# Design review: a minibinder for a Micrococcales DUF4440 domain-containing protein

The binder covers a stretch of beta sheet and its bordering helices and loops on a DUF4440 domain-containing protein from Micrococcales. This surface mixes aromatic and aliphatic side chains with arginines and acidic residues.

Target sequence: MVGRMDDLTELAWRGEEALLSPGVRGSETRLRELLAPDFSEIGQSGRRWDRAEVVAALVDDIEADAEVRISERGARVISLDTVLLTYRLQFGGRTSLRSSLWRRTGESVQCFFHQGTPAARDTSSSDRISGNTLEP

Starting binder, 71 residues: MTARERIMAEAEELMAKAKSERLRERLQRIYDAAANPGSTREDLLELLAEIDPSPAPGAGDLLFPYIMAVQ

This is the structural model for those sequences.
């Protein structure tokens, strides 16, 4: 069935997770399969990027051996072929809140927009797990 | 450590991981700018703009919080 909400959302999450995987980040071919020709994004510095620029920069980037975690997942289907994903991303001790728009392309999906906002993080609250936390 | 010292340390570590001379050169520019007390947060952000794409996190994500902490 074309446009099933569950299928679309599942495909979008698979695509988002693939973009975070080491194999995909180093592959122009894999990136172009997941990013739409009209893809754009806004970097944390405020720079706007198109697909060609993002692909070139991502394949050139460091190897992703830092820990990556996705949490606080949200999804909102906004049309028959488009879903908005939101989530929290942790990478190398950094936290950001991410939004992406995914559009069905045949039996697959492609991302056509992404933006992340760094999360303000107070280290005091996350470090109390040890049971003897001395907070300044 | 100051924000600038954190930027310099992170950039140095990332240069060791860089896969291309292009990335290493951009990281070196960030290192040098952080070492220069006359540089501003905006100067550092302009340099970061060359390496900060999403949707996959990388070197830019690791440097951004330190750059934002520059006074």
């Amino acid at each position: 069935m074309v446009g099933r909400m569950d299928d679309l959302t599942e495909l979008a999450w698979r695509g988002e997770e693939a973009l975070l995987s080491p194999g995909v980040r180093g592959s122009e071919t894999r990136l172009r399969e997941l990013l739409a020709p009209d893809f754009s994004e806004i970097g944390q510095s405020g720079r706007r990027w198109d697909r060609a620029e993002v692909v070139a920069a991502l394949v050139d980037d460091i190897e992703a051996d830092a820990e990556v975690r996705i949490s606080e997942r949200g999804a909102r289907v906004i049309s028959l072929d488009t879903v908005l994903l939101t989530y929290r991303l942790q990478f190398g001790g950094r936290t950001s809140l991410r939004s992406s728009l995914w559009r069905r392309t045949g039996e697959s999906v492609q991302c056509f927009f992404h933006q992340g906002t760094p999360a303000a993080r107070d280290t005091s609250s996350s470090d109390r797990i040890s049971g003897n936390t001395l907070e300044p | 450590m100051t924000a600038r010292e954190r930027i310099m340390a992170e950039a140095e570590e990332l240069m060791a991981k860089a896969k291309s001379e292009r990335l290493r050169e951009r990281l070196q520019r960030i290192y040098d700018a952080a070492a220069n007390p006359g540089s501003t947060r905006e100067d550092l952000l302009e340099l970061l703009a060359e390496i900060d794409p999403s949707p996959a996190p990388g070197a830019g994500d690791l440097l951004f919080p330190y750059i934002m902490a520059v006074q």

All structures and outcomes here reflect how a prediction model sees the interface, and none is a laboratory measurement. Each candidate is built from and compared with the template, the best design so far. Target residues are labelled as such; all others belong to the binder.

## Ala56 to Gly

Ala56, in the loop between the third and fourth helices, rests against target Arg25. With glycine, computed binding goes up, and this candidate becomes the template. Gly56 makes little contact itself, but Pro55 gains a backbone hydrogen bond to target Arg25. Removing the methyl group may let the loop settle more favorably.

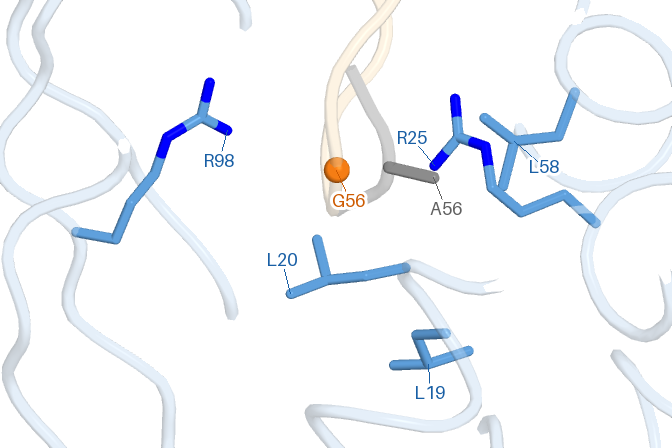
Ala56 to Gly, with the old side chain gray, the new residue orange and target residues, including Leu20, Arg25 and Arg98, blue. Only one of the repeated predictions is pictured each time, with dashes for its possible hydrogen bonds; the text follows the consensus of the predictions, so the two can differ.

## Leu23 to Val, Ala49 to Arg, Phe64 to Tyr

In the second helix, Leu23 touches target Asp60 and Asp61; in the third, Ala49 meets target Arg47; in the fourth, Phe64 lies against target Gln44 and Pro118. The modelled interaction gets much weaker. Val23 no longer reaches target Asp61, Arg49 keeps the old contacts, and Tyr64 adds target Ser45. Hydrogen bonds lost by Asp52 and Ala59 may contribute, but no single substitution can be blamed.

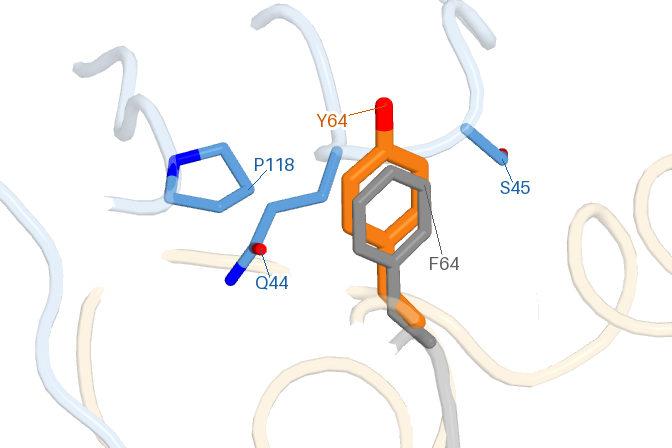
Phe64 to Tyr beside target Gln44, Ser45 and Pro118.

## Gly58 to Glu

Loop residue Gly58 only grazes target Arg25, Asp61, Ile62 and Phe91. Computed binding drops sharply, and the binder cannot be placed reliably. The loop may need glycine's small size or unusual backbone angles here.

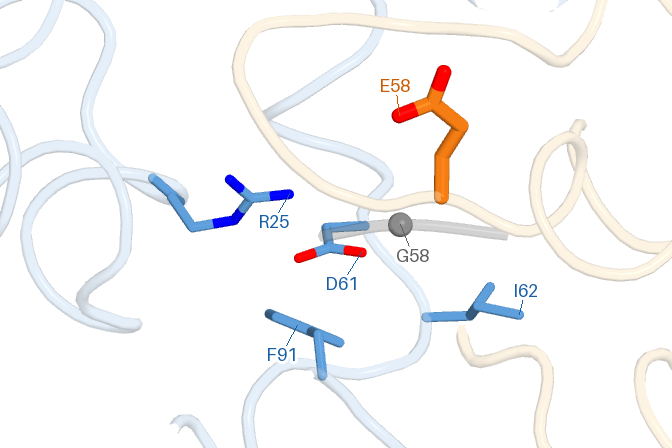
Gly58 to Glu among target Arg25, Asp61, Ile62 and Phe91.

## Glu50 to Ala, Asp61 to Ser, Leu62 to Val

Glu50, in the third helix, brushes target Arg47 and Trp49. In the fourth, binder Asp61 hydrogen-bonds to target Gln44 and pairs with target Arg98, while Leu62 contacts target Phe91, Gly92 and Arg94. Together the substitutions greatly weaken the modelled interaction. All three new residues make only marginal contact, suggesting that the smaller side chains at 61 and 62 give up interactions without replacing them.

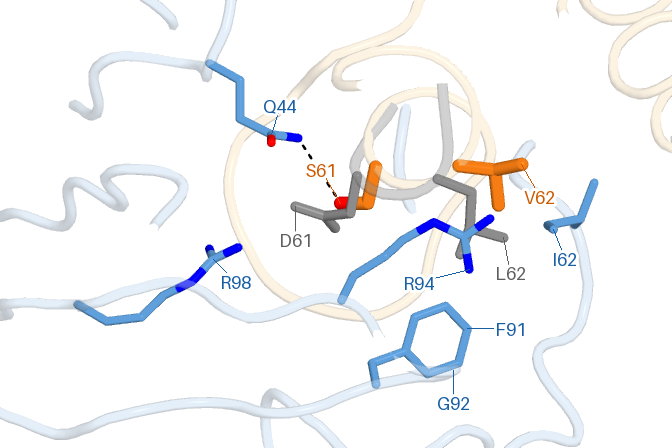
Binder Asp61 to Ser and Leu62 to Val near target Gln44, Phe91, Arg94 and Arg98.

## Ser54 to Gly, Asp61 to Phe

Ser54, in the loop, hydrogen-bonds to target Glu41 and Arg98 and touches target His114; binder Asp61 has its polar links to target Gln44 and Arg98. Computed binding rises, and both substitutions carry forward. Gly54 makes backbone hydrogen bonds to all three of serine's partners, and Phe61 lies against target Leu89, Phe91, Arg94 and Ser96. Covering this partly hydrophobic patch plausibly outweighs the lost salt bridge, although neither substitution is tested alone.

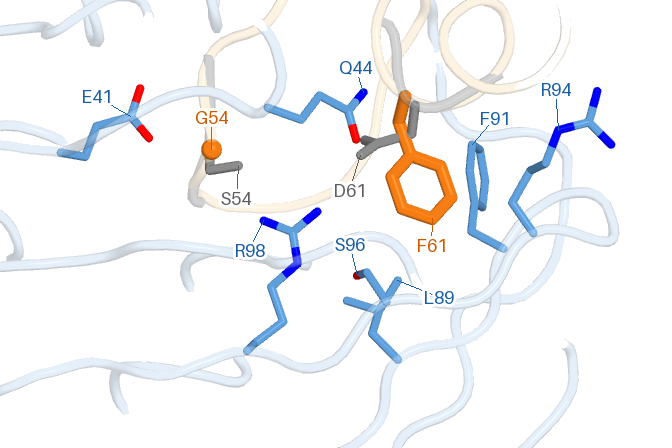
Binder Asp61 to Phe and Ser54 to Gly with target Glu41, Leu89, Phe91 and Arg98.

## Glu50 to Phe, Pro53 to Lys

Glu50 is peripheral, whereas loop residue Pro53 sits against target Trp49, Ala57 and Leu58. The modelled interaction becomes far weaker, with no dependable binding geometry. Losing proline's rigidity and nonpolar contact is one possible cause; the bulk of Phe50 is another.

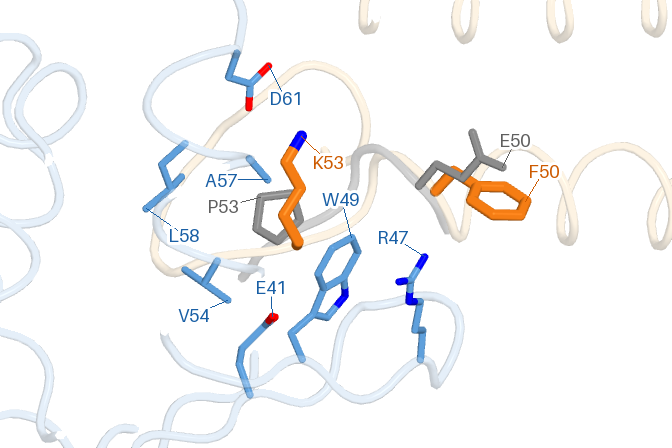
Pro53 to Lys and Glu50 to Phe near target Arg47, Trp49, Ala57 and Leu58.

## Arg22 to Lys, Pro53 to Arg, Gly60 to Glu

Arg22, in the second helix, forms a salt bridge with target Asp60. Pro53 covers target Trp49, and Gly60, in the fourth helix, hydrogen-bonds through its backbone to target Gln44. Computed binding falls steeply, leaving the binder's position uncertain. A long, charged residue may again suit position 53 poorly, though the other substitutions could contribute.

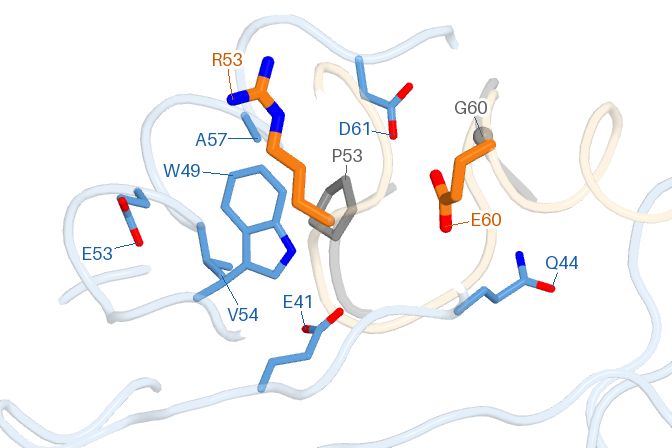
Pro53 to Arg and Gly60 to Glu with target Gln44, Trp49 and Ala57.

## Asp52 to Phe

At the start of the loop, Asp52 touches target Gly43 and hydrogen-bonds to the backbone of target Gln44 and Ser45, and to that serine's side chain. This substitution alone makes the modelled interaction much weaker. No convincing complex emerges, probably because a phenyl ring cannot replace the small carboxylate's hydrogen bonds.

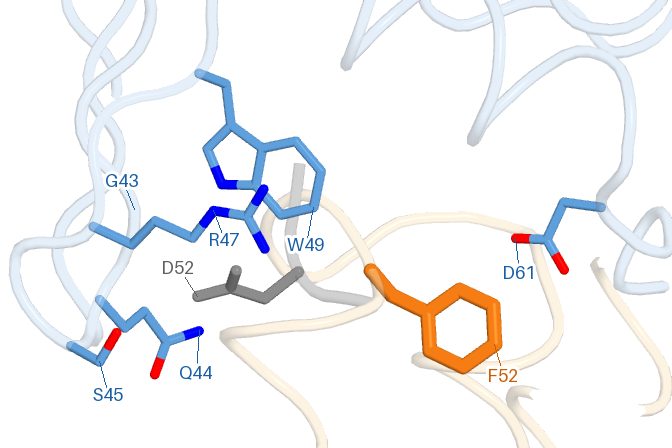
Asp52 to Phe beside target Gly43, Gln44 and Ser45.

## Leu62 to Gln

Leu62 rests on target Phe91 and Gly92, with a backbone hydrogen bond to target Arg94. Computed binding goes down. Gln62 retains only the contact with target Phe91, suggesting that a polar amide fits this patch less well than leucine.

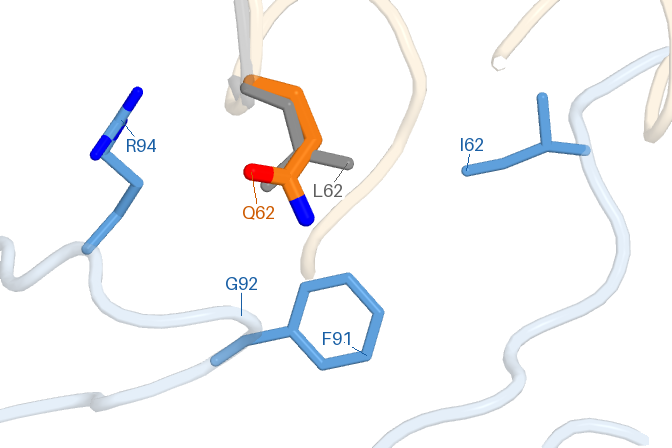
Leu62 to Gln near target Phe91, Gly92 and Arg94.

## Asp52 to Ser, Pro53 to Leu, Phe61 to Gln

Asp52 bonds to target Gln44 and Ser45, Pro53 meets target Trp49, and Phe61 covers target Leu89 and Phe91. The modelled interaction weakens greatly. With no trustworthy placement, new contacts cannot be assigned, but disturbing three contact sites at once is a likely cause.

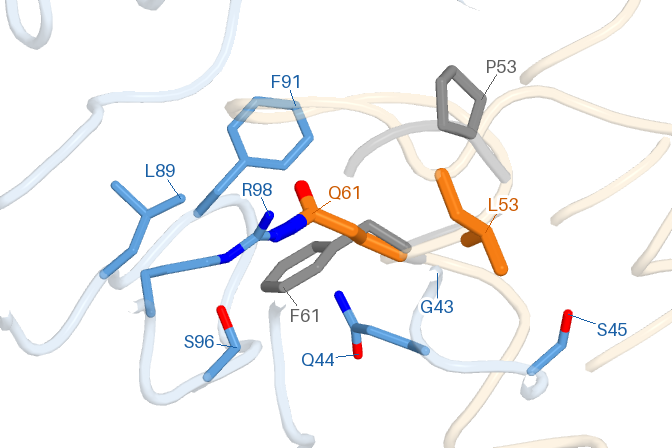
Phe61 to Gln and Pro53 to Leu with target Gln44, Leu89, Phe91 and Arg98.

## Gly54 to Asn, Pro55 to Gln, Gly58 to Trp

Within the loop, Gly54 bonds to target Glu41, Arg98 and His114; Pro55 contacts target Arg25, Phe39, Glu41, Val54 and His114; and Gly58 skims the surface. Computed binding is far lower, and the binding geometry is unresolved. These larger residues may not fit where the loop runs close to the target.

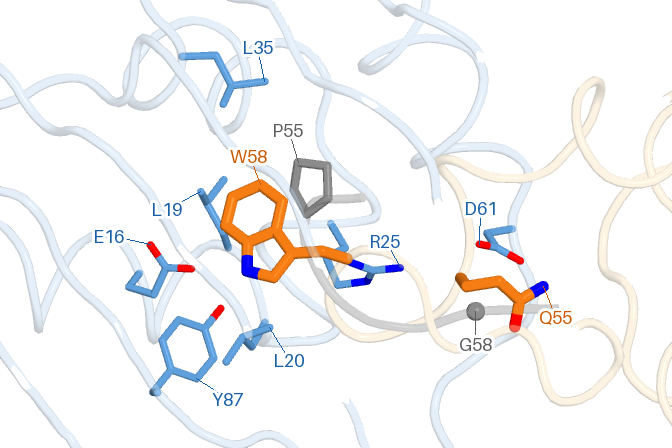
Gly58 to Trp and Pro55 to Gln, overlaid on the template's pose, near target Leu19, Leu20 and Arg25.

## Gly54 to Arg

Gly54 meets target Glu41, Arg98 and His114 through its backbone. Arginine leaves the modelled interaction much weaker, without a reliable pose. Since both serine and glycine are accommodated, crowding or repulsion from target Arg98 seems likely.

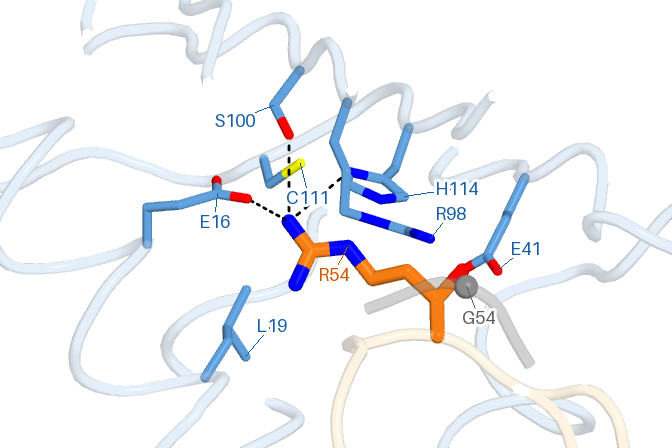
Gly54 to Arg among target Glu41, Arg98 and His114.

## Pro55 to Ser, Tyr66 to Asp

Pro55 nestles against target Val54, His114 and their neighbors; Tyr66, in the fourth helix, lies against and hydrogen-bonds to target Arg94. Computed binding declines sharply, and the prediction settles on no clear arrangement. The loss of either ring's packing could be responsible.

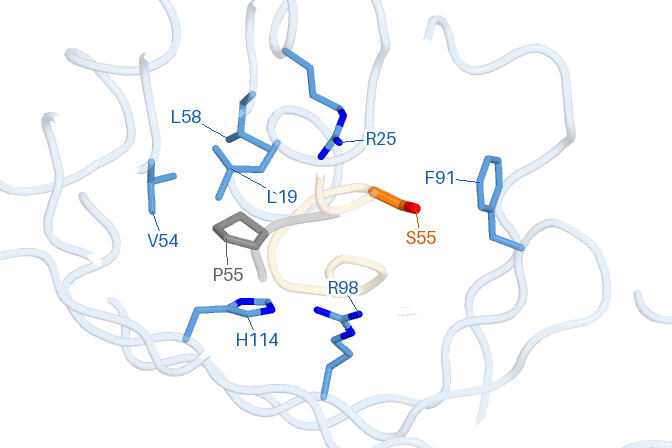
Pro55 to Ser, overlaid on the template's pose, with target Arg25, Val54 and His114.

## Lys17 to Leu, Leu48 to Ile, Phe64 to Ile

Lys17, in the first helix, touches target Ile62 and pairs with target Asp65. Leu48, in the third, has no consistent contact, and Phe64 meets target Gln44 and Pro118. The modelled interaction gets stronger, and all three substitutions enter the template. Leu17 keeps target Ile62 but loses the salt bridge, Ile48 grazes target Ser45, and Ile64 contacts target Gln44 and Ser45. Elsewhere, Lys19, Asp52 and Phe61 gain contacts, while Asp52 and Pro57 lose others. A small repositioning may help, but the contacts single out no cause.

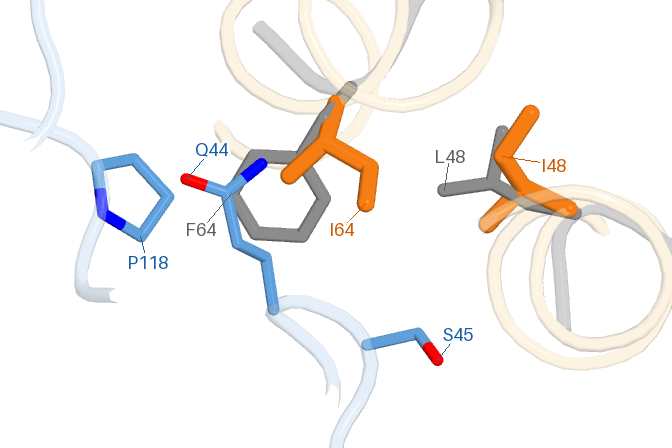
Phe64 to Ile and Leu48 to Ile beside target Gln44, Ser45 and Pro118.

## Glu50 to Gln, Ala59 to Glu, Leu62 to Tyr

Glu50 brushes target Arg47 and Trp49, the backbone of fourth-helix Ala59 bonds to target Asp61, and Leu62 covers target Phe91, Gly92 and Arg94. Computed binding goes far down, with no credible placement. Glu59 may repel target Asp61, or Tyr62 may be too large.

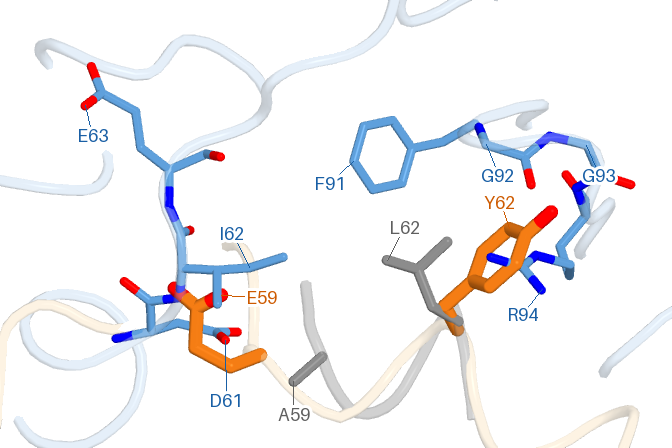
Leu62 to Tyr and Ala59 to Glu, overlaid on the template's pose, near target Asp61, Phe91 and Arg94.

## Leu62 to Ala

Leu62 lies across target Phe91, Gly92 and Arg94. Shortening it weakens the modelled interaction. Ala62 makes only a backbone hydrogen bond to target Arg94, which suggests that leucine's nonpolar reach matters.

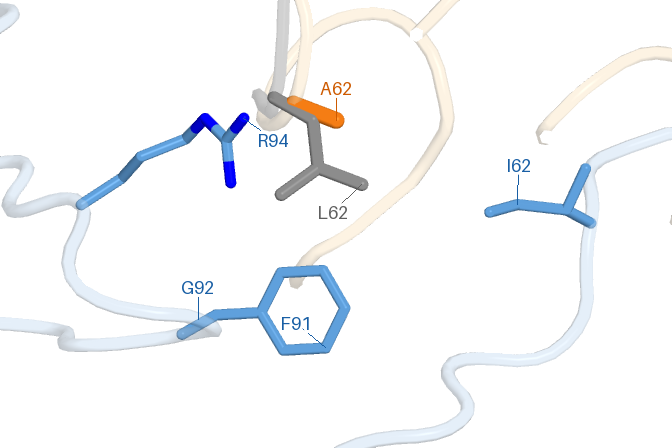
Leu62 to Ala with target Phe91, Gly92 and Arg94.

## Arg22 to Lys, Leu62 to Gln, Ile64 to Val

Arg22 pairs with target Asp60, Leu62 covers the patch around target Phe91, and Ile64 touches target Gln44 and Ser45. Computed binding decreases. Val64 keeps both contacts, but Lys22 and Gln62 scarcely reach their partners. Gln62 is already unfavorable alone, and the lost salt bridge may add to the cost.

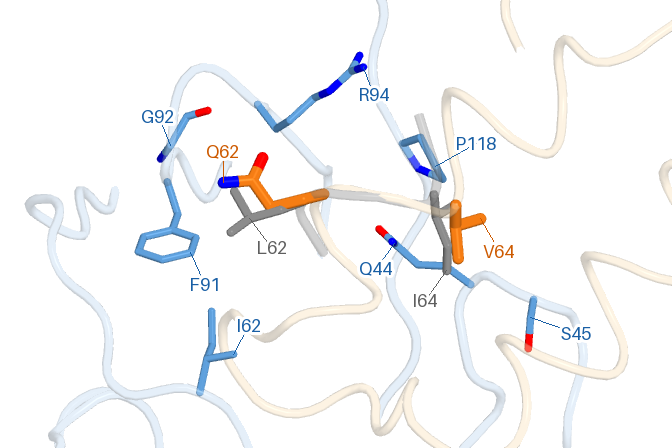
Leu62 to Gln and Ile64 to Val near target Gln44, Ser45, Phe91 and Arg94.

## Phe61 to Tyr

Phe61 sits against target Leu89, Phe91, Arg94, Thr95, Ser96 and Arg98. The modelled interaction is essentially unchanged, and the template keeps phenylalanine. Tyr61 preserves most of the packing and adds hydrogen bonds to target Leu89, Arg94 and Ser96. These may merely repay the cost of removing water from its hydroxyl.

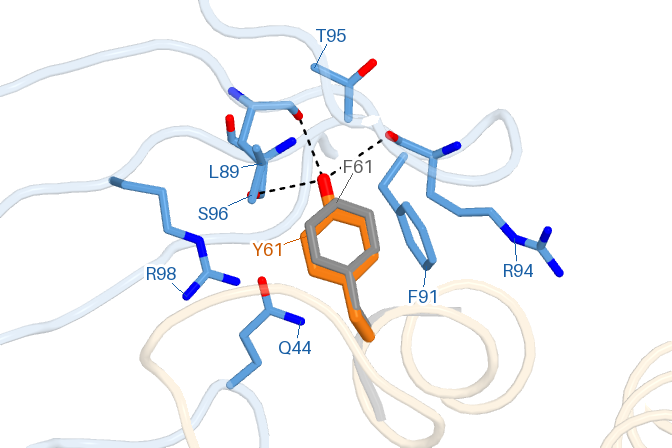
Phe61 to Tyr among target Leu89, Phe91, Arg94 and Ser96.

## The resulting design and what the predictions favor

Best design: MTARERIMAEAEELMALAKSERLRERLQRIYDAAANPGSTREDLLELIAEIDPGPGPGAGFLLIPYIMAVQ

It carries Lys17 to Leu, Leu48 to Ile, Ser54 to Gly, Ala56 to Gly, Asp61 to Phe and Phe64 to Ile. Its computed binding is far above the starting design's, and its interface is predicted with confidence.

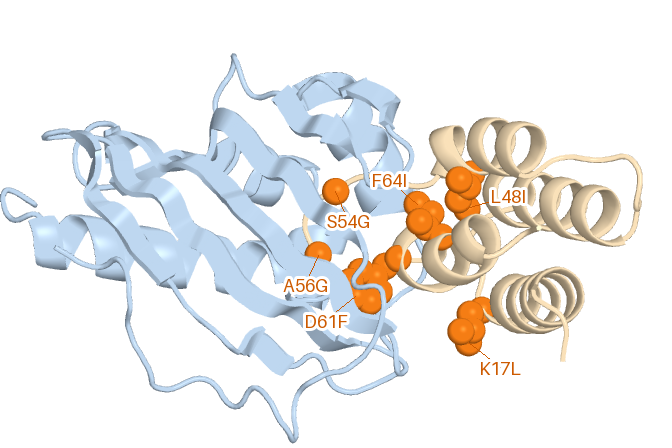
The whole final complex, with the target pale blue, the binder pale orange and side chains that differ from the start as orange spheres.

The predictions favor a compact loop rich in glycine and proline. Single substitutions support Asp52, which hydrogen-bonds to the backbone of target Gln44 and Ser45, and glycine at 54, 56 and 58. Pro53 against target Trp49 and Pro55 against target Val54 and His114 also appear worth keeping, though they are only replaced alongside other residues.

After the loop, the predictions favor hydrophobic cover around target Phe91: an aromatic ring at 61, either phenylalanine or tyrosine, and leucine at 62. Ile64 beside target Gln44, Tyr66 on target Arg94 and Arg22 paired with target Asp60 have less direct support. The substitutions to avoid are those that put bulk or new charge into the loop, remove the carboxylate at 52, or make position 62 smaller or more polar.